Side-chain swaps in a nanobody against a colicin D immunity domain protein

A lone tyrosine was the only aromatic residue in the site, a largely helical surface where charged side chains mingled with a few aliphatic ones. The target was a colicin D immunity protein domain-containing protein from Denitrovibrio, and the binder was a nanobody.

Target sequence: MDVFDKMLKEAIRAARDEDLPDSVLEQIKYIYDNKTKFTDISLIDELVERLEDYEPFADVGCGNESYSTADVKRAVENILSR

Starting nanobody: QVQLQESGGGLVQPGGSLRLSCAASGSISSNDFMGWYRQAPGKQREPVAISLTKDLADYAEPVKGRFTISRDNAQNKVYLQMNSLKPEDTAVYYCWLYQMELSKTSWGQGTQVTVSS

Here is the predicted structure of the unmutated complex.
């Protein structure tokens, strides 16, 4: 499974289960559909990491191992700005 | 307005197989997501299998290796092949559609799957 496939899988899970905003999901789908334009794989890896640990509500106090909606949005913005 | 029609549920013995089918009426984009959820008595509805692309699917851990989702975009259908069925798979199975451009979720009426010795 390539990193873009993993990105899409985790984004759908986040939207389905964790209230990831539809606008963010639409941007991630755009990246997926145009993946030949987004050649900096390290930025895609970063987005995947943040999606895997995305929690929209307060963390459980076990350190800052989760990412907020703002953290995911910033990772998406970094991909789109290049 | 899209409507979803499930079929293929029934009673089966442990270790048996069933194939669920869901037909969508109306206009469906290849960018829309389709899949299956299930709800056992007294539990919350949970995802089972989601078709992400024609070649990529996401499965819940309890069903990995036993269930296979497939999608026929030409006929607007999604299928769930369920093998090696276990009593814990007993639930009402719902077809699910998410139309991302419309931000709209649609559900089927559900089909009962009962796995009993």
């Amino acid at each position: 499974m390539d990193v873009f496939d993993k990105m899409l899988k985790e984004a759908i899970r986040a939207a389905r289960d964790e209230d990831l905003p539809d606008s963010v999901l639409e941007q991630i789908k755009y990246i997926y559909d145009n993946k030949t334009k987004f050649t900096d794989i390290s930025l895609i890896d970063e987005l995947v990491e943040r999606l895997e640990d995305y929690e929209p509500f307060a963390d459980v106090g076990c350190g800052n191992e989760s990412y907020s909606t703002a953290d995911v949005k910033r990772a998406v913005e970094n991909i789109l700005s290049r | 307005q899209v409507q979803l029609q499930e079929s293929g549920g029934g009673l089966v013995q442990p270790g048996g197989s069933l194939r669920l089918s869901c037909a969508a009426s109306g206009s469906i984009s290849s960018n829309d997501f389709m899949g299956w959820y299930r709800q056992a008595p007294g539990k919350q509805r949970e995802p089972v299998a989601i078709s992400l692309t024609k070649d990529l699917a996401d499965y819940a851990e309890p069903v990995k290796g036993r269930f296979t989702i497939s999608r026929d975009n030409a006929q607007n259908k999604v299928y769930l092949q369920m093998n090696s069925l276990k009593p814990e798979d007993t639930a009402v199975y719902y077809c699910w559609l998410y139309q991302m451009e419309l931000s709209k979720t649609s559900w089927g009426q559900g089909t009962q799957v009962t796995v009993s010795s």

Residues were numbered sequentially along each chain, not by an antibody scheme. Each variant was made from the incumbent, the best design at that point. All structures and effects came from computation, and none was measured in an experiment.

L52I+K54P+M100L was predicted to strengthen binding and became the incumbent. The starting nanobody had no reliable placement on the target, but this variant settled into one. In CDR2, I52 lay against target L8, K9 and I12, while P54 made no lasting contact. In CDR3, L100 rested on target L25, E26 and K29. Both aliphatic side chains plausibly suited the target's nonpolar residues and the carbon stems of its charged ones, though no single swap could be credited.

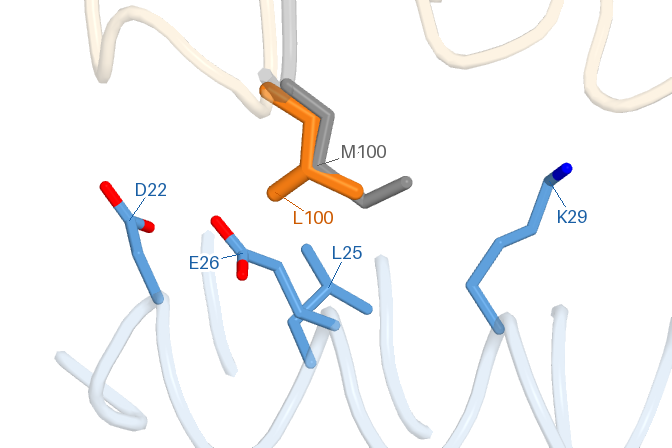
M100L beside target D22, L25, E26 and K29, with the old side chain gray, the new one orange and target residues blue. In every panel, a dashed line is a polar contact in that particular model; the text goes by what most predictions agree on, which may be fewer bonds.

F33K+L100N+S103I was computed to be strongly unfavorable. In the incumbent, F33 of CDR1 leaned on target I12 and K29, L100 covered target L25, and S103 of CDR3 hydrogen-bonded to target D22. The variant could not be placed with confidence. It put polar groups at two hydrophobic contacts and removed a hydroxyl from beside a carboxylate, any of which might have been costly.

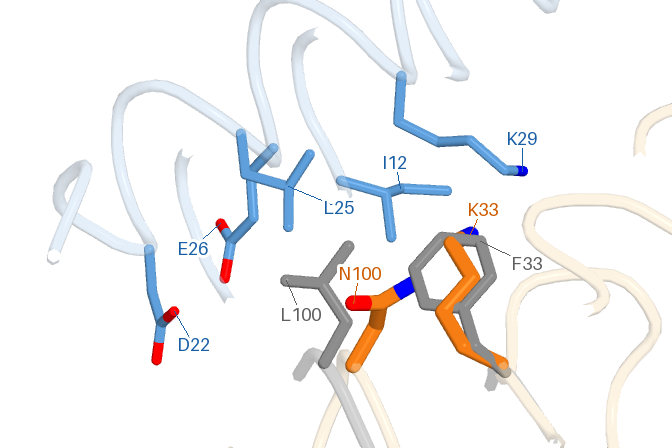
F33K and L100N, laid onto the earlier design's pose, with target I12, D22, L25, E26 and K29.

With T53D alone, predicted binding was far weaker. T53 in CDR2 had sat against target Y32, and with aspartate there the model found no convincing complex. Threonine could offer the ring a methyl group, whereas a carboxylate probably paid for losing water without gaining a partner.

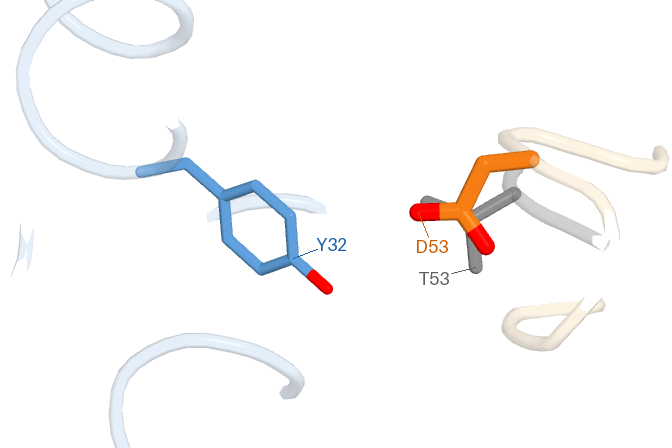
T53D, laid onto the earlier design's pose, with target Y32.

D58N was predicted to be very harmful. D58 in CDR2 had lain along target K9 and formed a salt bridge with it, and the variant had no dependable pose. Since asparagine is nearly the same size as aspartate, the missing negative charge was the likeliest cause.

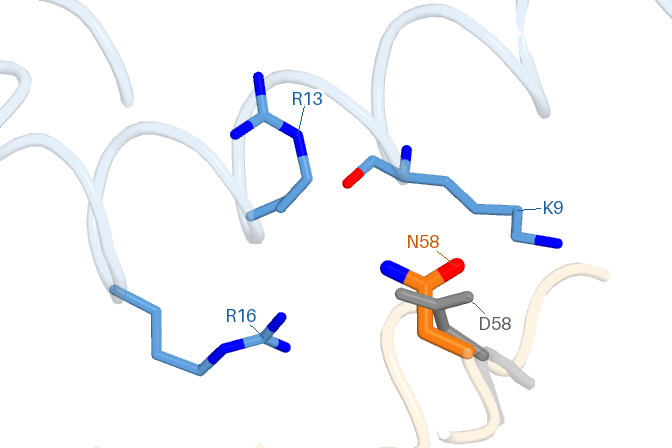
D58N, laid onto the earlier design's pose, with target K9, R13 and R16.

M34V+E101G+S103G was predicted to be harmless but brought no gain, so the incumbent stayed. Binder position 34 had no steady contact with either side chain. E101 had only grazed target E26, whereas G101 made a backbone hydrogen bond to it. Meanwhile, G103 gave up the serine's hydrogen bond to target D22 and kept just a faint touch. The gain and loss may have offset each other.

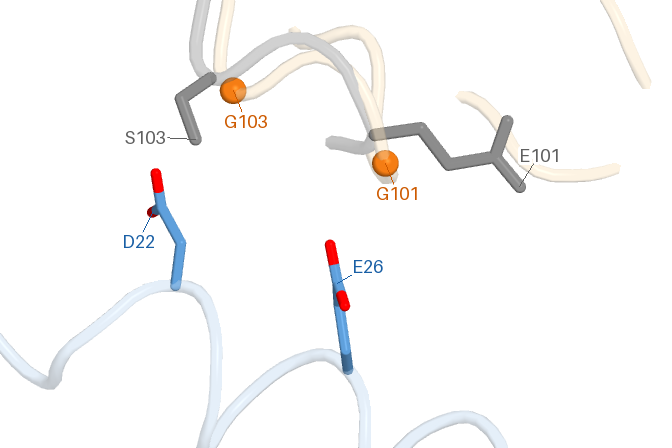
E101G and S103G with target D22 and E26.

S103D was predicted to weaken binding. Serine had hydrogen-bonded to target D22, and the aspartate variant's placement was uncertain. Replacing a donor with a second carboxylate probably set two negative charges against each other.

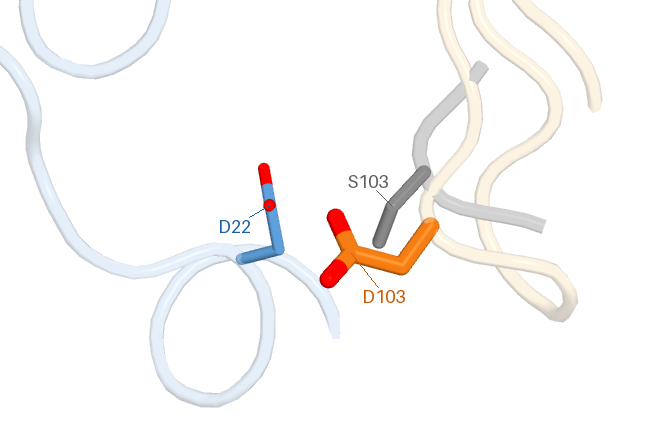
S103D with target D22.

S30T+L56V+S103G was computed to be unfavorable, and no clear pose emerged. Previously, binder S30 had brushed target K29, L56 had rested against target D5 and K9, and S103 had bonded to target D22. Valine may have been too short to keep the leucine's contacts. S103G had been tolerated in other company, which cast some suspicion on the other two swaps without settling the matter.

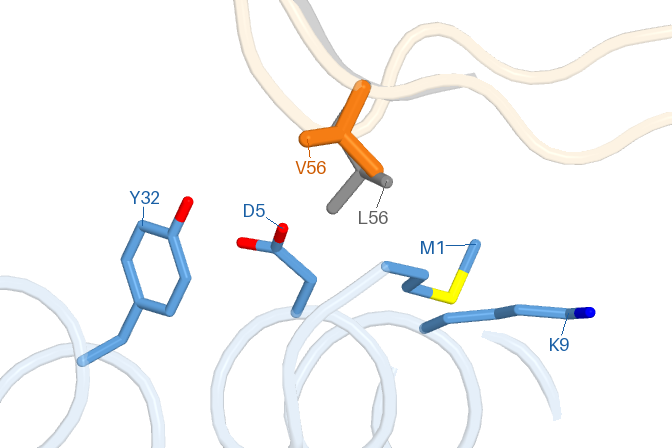
L56V with target M1, D5, K9 and Y32.

For S30L+F33D+A57L, predicted binding was much weaker, and the complex was no longer well defined. Binder S30 and A57 had made only glancing contact with target K29 and K9, respectively, while F33 had pressed against target I12 and K29. Trading that ring for a small acid next to an isoleucine looked the most damaging, although either new leucine could have crowded the interface.

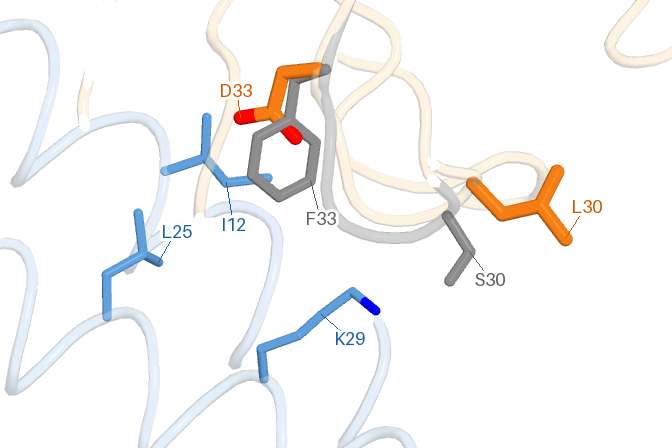
F33D and S30L, laid onto the earlier design's pose, with target I12, L25 and K29.

Q99K+E101G+S103G was predicted to strengthen binding greatly and took over as the incumbent. Q99 had had no steady partner, and K99 just reached target D22. Both glycines made backbone hydrogen bonds to D22, replacing the serine's bond to that residue and the glutamate's light touch on target E26. Elsewhere, framework Y37 gained a hydrogen bond to target R16, binder W96 met the same arginine, and binder Y98 met target L25, while binder L56 lost target K9.

The same glycines had brought no gain alongside M34V, so the difference lay in adding K99, keeping M34, or both. A more flexible, more positive CDR3 may have fitted better around this acidic part of the target.

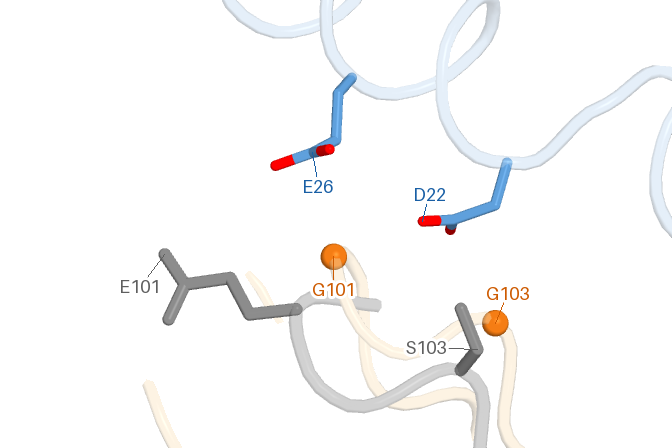
S103G and E101G with target D22 and E26.

D58I+Y98W+L100I was computed to be highly unfavorable and gave no trustworthy pose. It removed the salt bridge to target K9, replaced the tyrosine that bonded to target D22 and lay on L25, and changed the branching of the side chain against target L25, E26 and K29. Judging by D58N, the lost charge could have been enough, so the other two swaps could not be assessed.

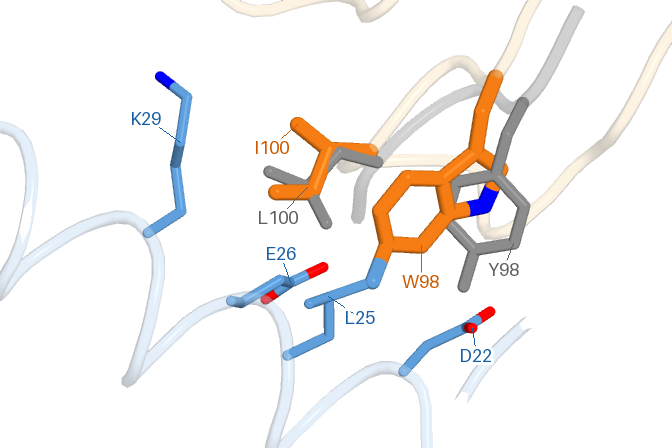
L100I and Y98W with target D22, L25, E26 and K29.

F33M was predicted to weaken binding sharply. The phenylalanine had by then spanned target I12, L25 and K29, and with methionine the nanobody found no reliable position. Hydrophobicity alone seemed insufficient here, and the broad, rigid ring probably filled the space in a way that a flexible chain could not.

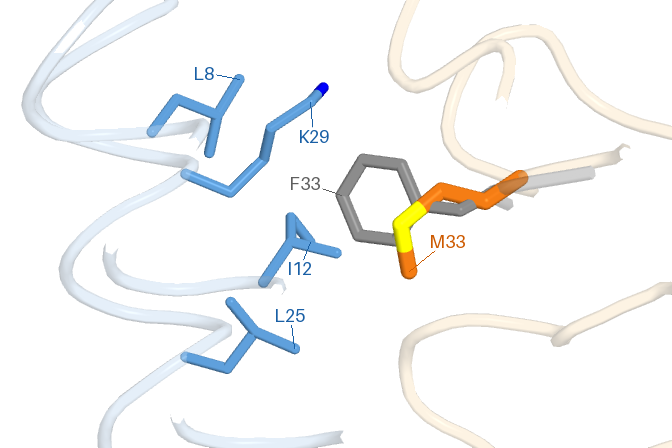
F33M with target L8, I12, L25 and K29.

K99R+L102R+G103R was predicted to be harmful. R99 lost the lysine's slight contact with target D22, and R102 only skimmed that aspartate, as leucine had. R103 lay against D22 but lacked the glycine's backbone hydrogen bond. Binder G101 gained a backbone bond to target E26, while binder F33 lost target L25. None of the arginines formed a salt bridge, which suggested that the fit of the loop mattered more than extra positive charge.

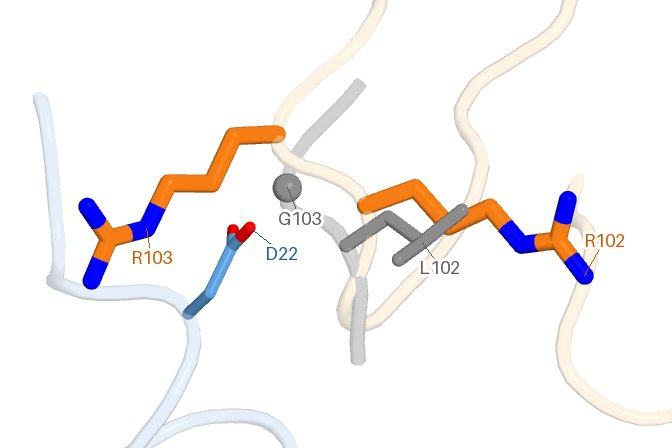
G103R and L102R with target D22.

Predicted binding was far weaker with L56N+W96Y+L100N, and the pose became uncertain. In the incumbent, L56 had contacted target D5, W96 had lain against target R16, and L100 had covered target L25, E26 and K29. All three swaps reduced nonpolar surface, a plausible cause of the loss. As before, L100N came with other swaps, so its own share remained unknown.

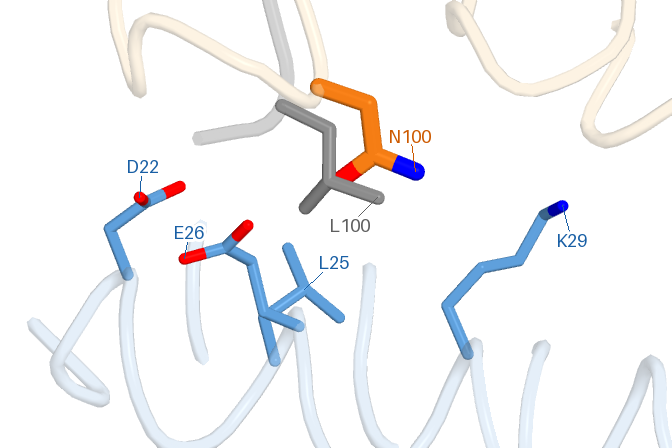
L100N, laid onto the earlier design's pose, with target D22, L25, E26 and K29.

T105L was computed to be strongly favorable and became the incumbent. T105 in CDR3 had made no lasting contact, but leucine reached target R16, probably covering the nonpolar stem of its side chain. Contacts also shifted elsewhere, with binder F33 gaining target L8, I50 gaining target I12, and D58 gaining target M1. Binder P47 left target R16, and I52 left target I12. The benefit may therefore have included a small reseating of the whole nanobody.

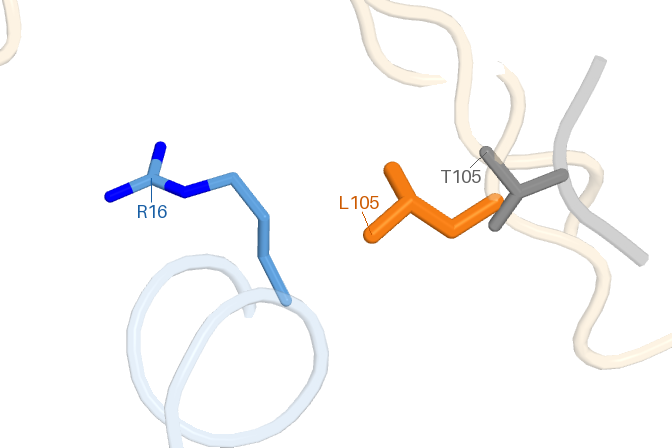
T105L with target R16.

Y98F was predicted to be very harmful. The ring still lay against target A15 and L25, but its hydrogen bond to target D22 disappeared with the hydroxyl. Binder G103 also lost its backbone bond to D22. The hydroxyl thus appeared both to bind the aspartate and to help hold CDR3 around it.

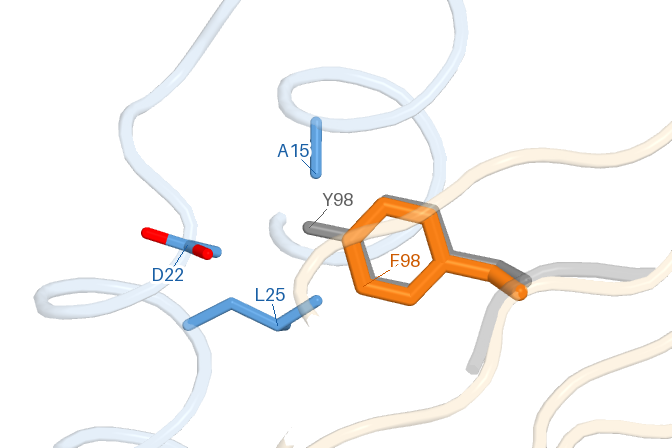
Y98F with target A15, D22 and L25.

L56Y+D58S+G103M left predicted binding much weaker, with no credible placement. The incumbent had used L56 against target D5, D58 against target M1 and K9, and the G103 backbone against target D22. Losing the salt bridge to K9 was again a likely cause, though added bulk at either of the other positions could have contributed.

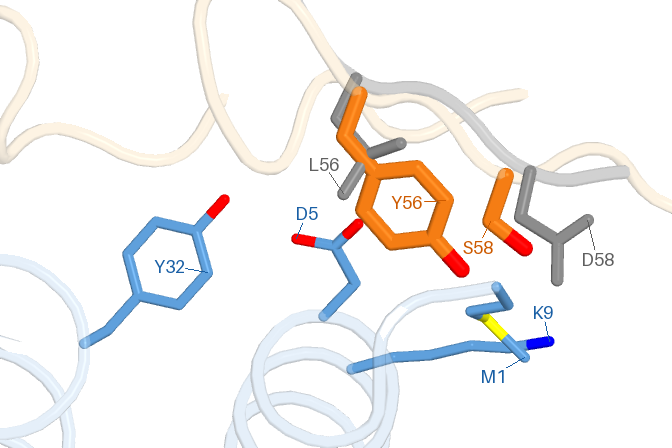
L56Y and D58S with target M1, D5, K9 and Y32.

On its own, W96Y was computed to be strongly unfavorable. Tryptophan had covered both target I12 and R16. Tyrosine stayed against R16 and even added a hydrogen bond to it, but no longer reached I12, and binder F33 lost target L8. The new bond apparently did not make up for the nonpolar contact supplied by the larger ring.

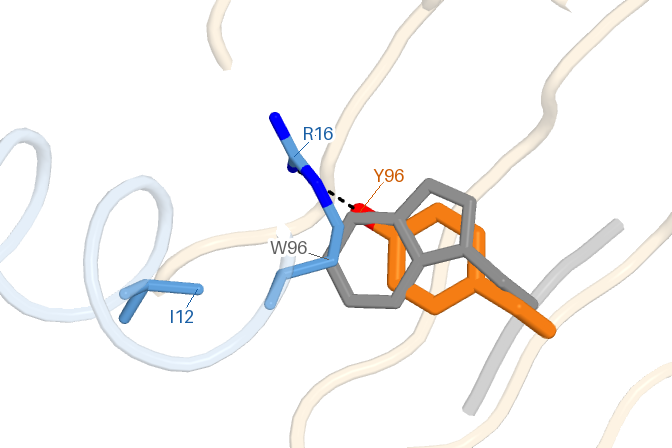
W96Y with target I12 and R16.

The best design overall carried L52I+K54P+Q99K+M100L+E101G+S103G+T105L. Its predicted binding was far stronger than that of the starting nanobody, and its interface was modelled with confidence.

Final nanobody: QVQLQESGGGLVQPGGSLRLSCAASGSISSNDFMGWYRQAPGKQREPVAISITPDLADYAEPVKGRFTISRDNAQNKVYLQMNSLKPEDTAVYYCWLYKLGLGKLSWGQGTQVTVSS

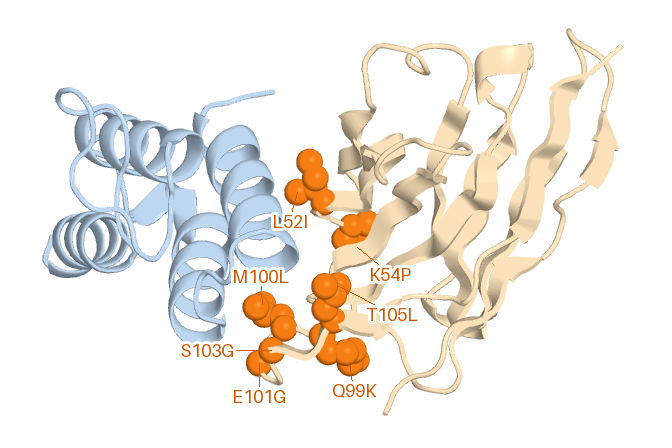
The whole final complex, with the target pale blue, the binder pale orange and the side chains that differ from the start as orange spheres.

Taken together, the predictions favored a binder that covered target L8, I12 and L25 with nonpolar side chains and gave the surrounding charges specific partners. The cover came from phenylalanine at binder position 33 and tryptophan at 96, supported by aliphatic residues at 50, 52 and 100. Target K9 was best served by a negative charge at 58, and target Y32 by threonine rather than aspartate at 53. Target R16 was best enclosed by W96, a leucine at 105 and the hydrogen-bonding Y37. At target D22, the preferred partners were the Y98 hydroxyl and the backbones of glycines 101 and 103, in a loop that also carried K99.

The changes to avoid, on these predictions, were neutralizing binder position 58, removing the ring at 33, shrinking the ring at 96, dropping the hydroxyl at 98, placing aspartate at 53 or 103, and loading CDR3 with several arginines at once.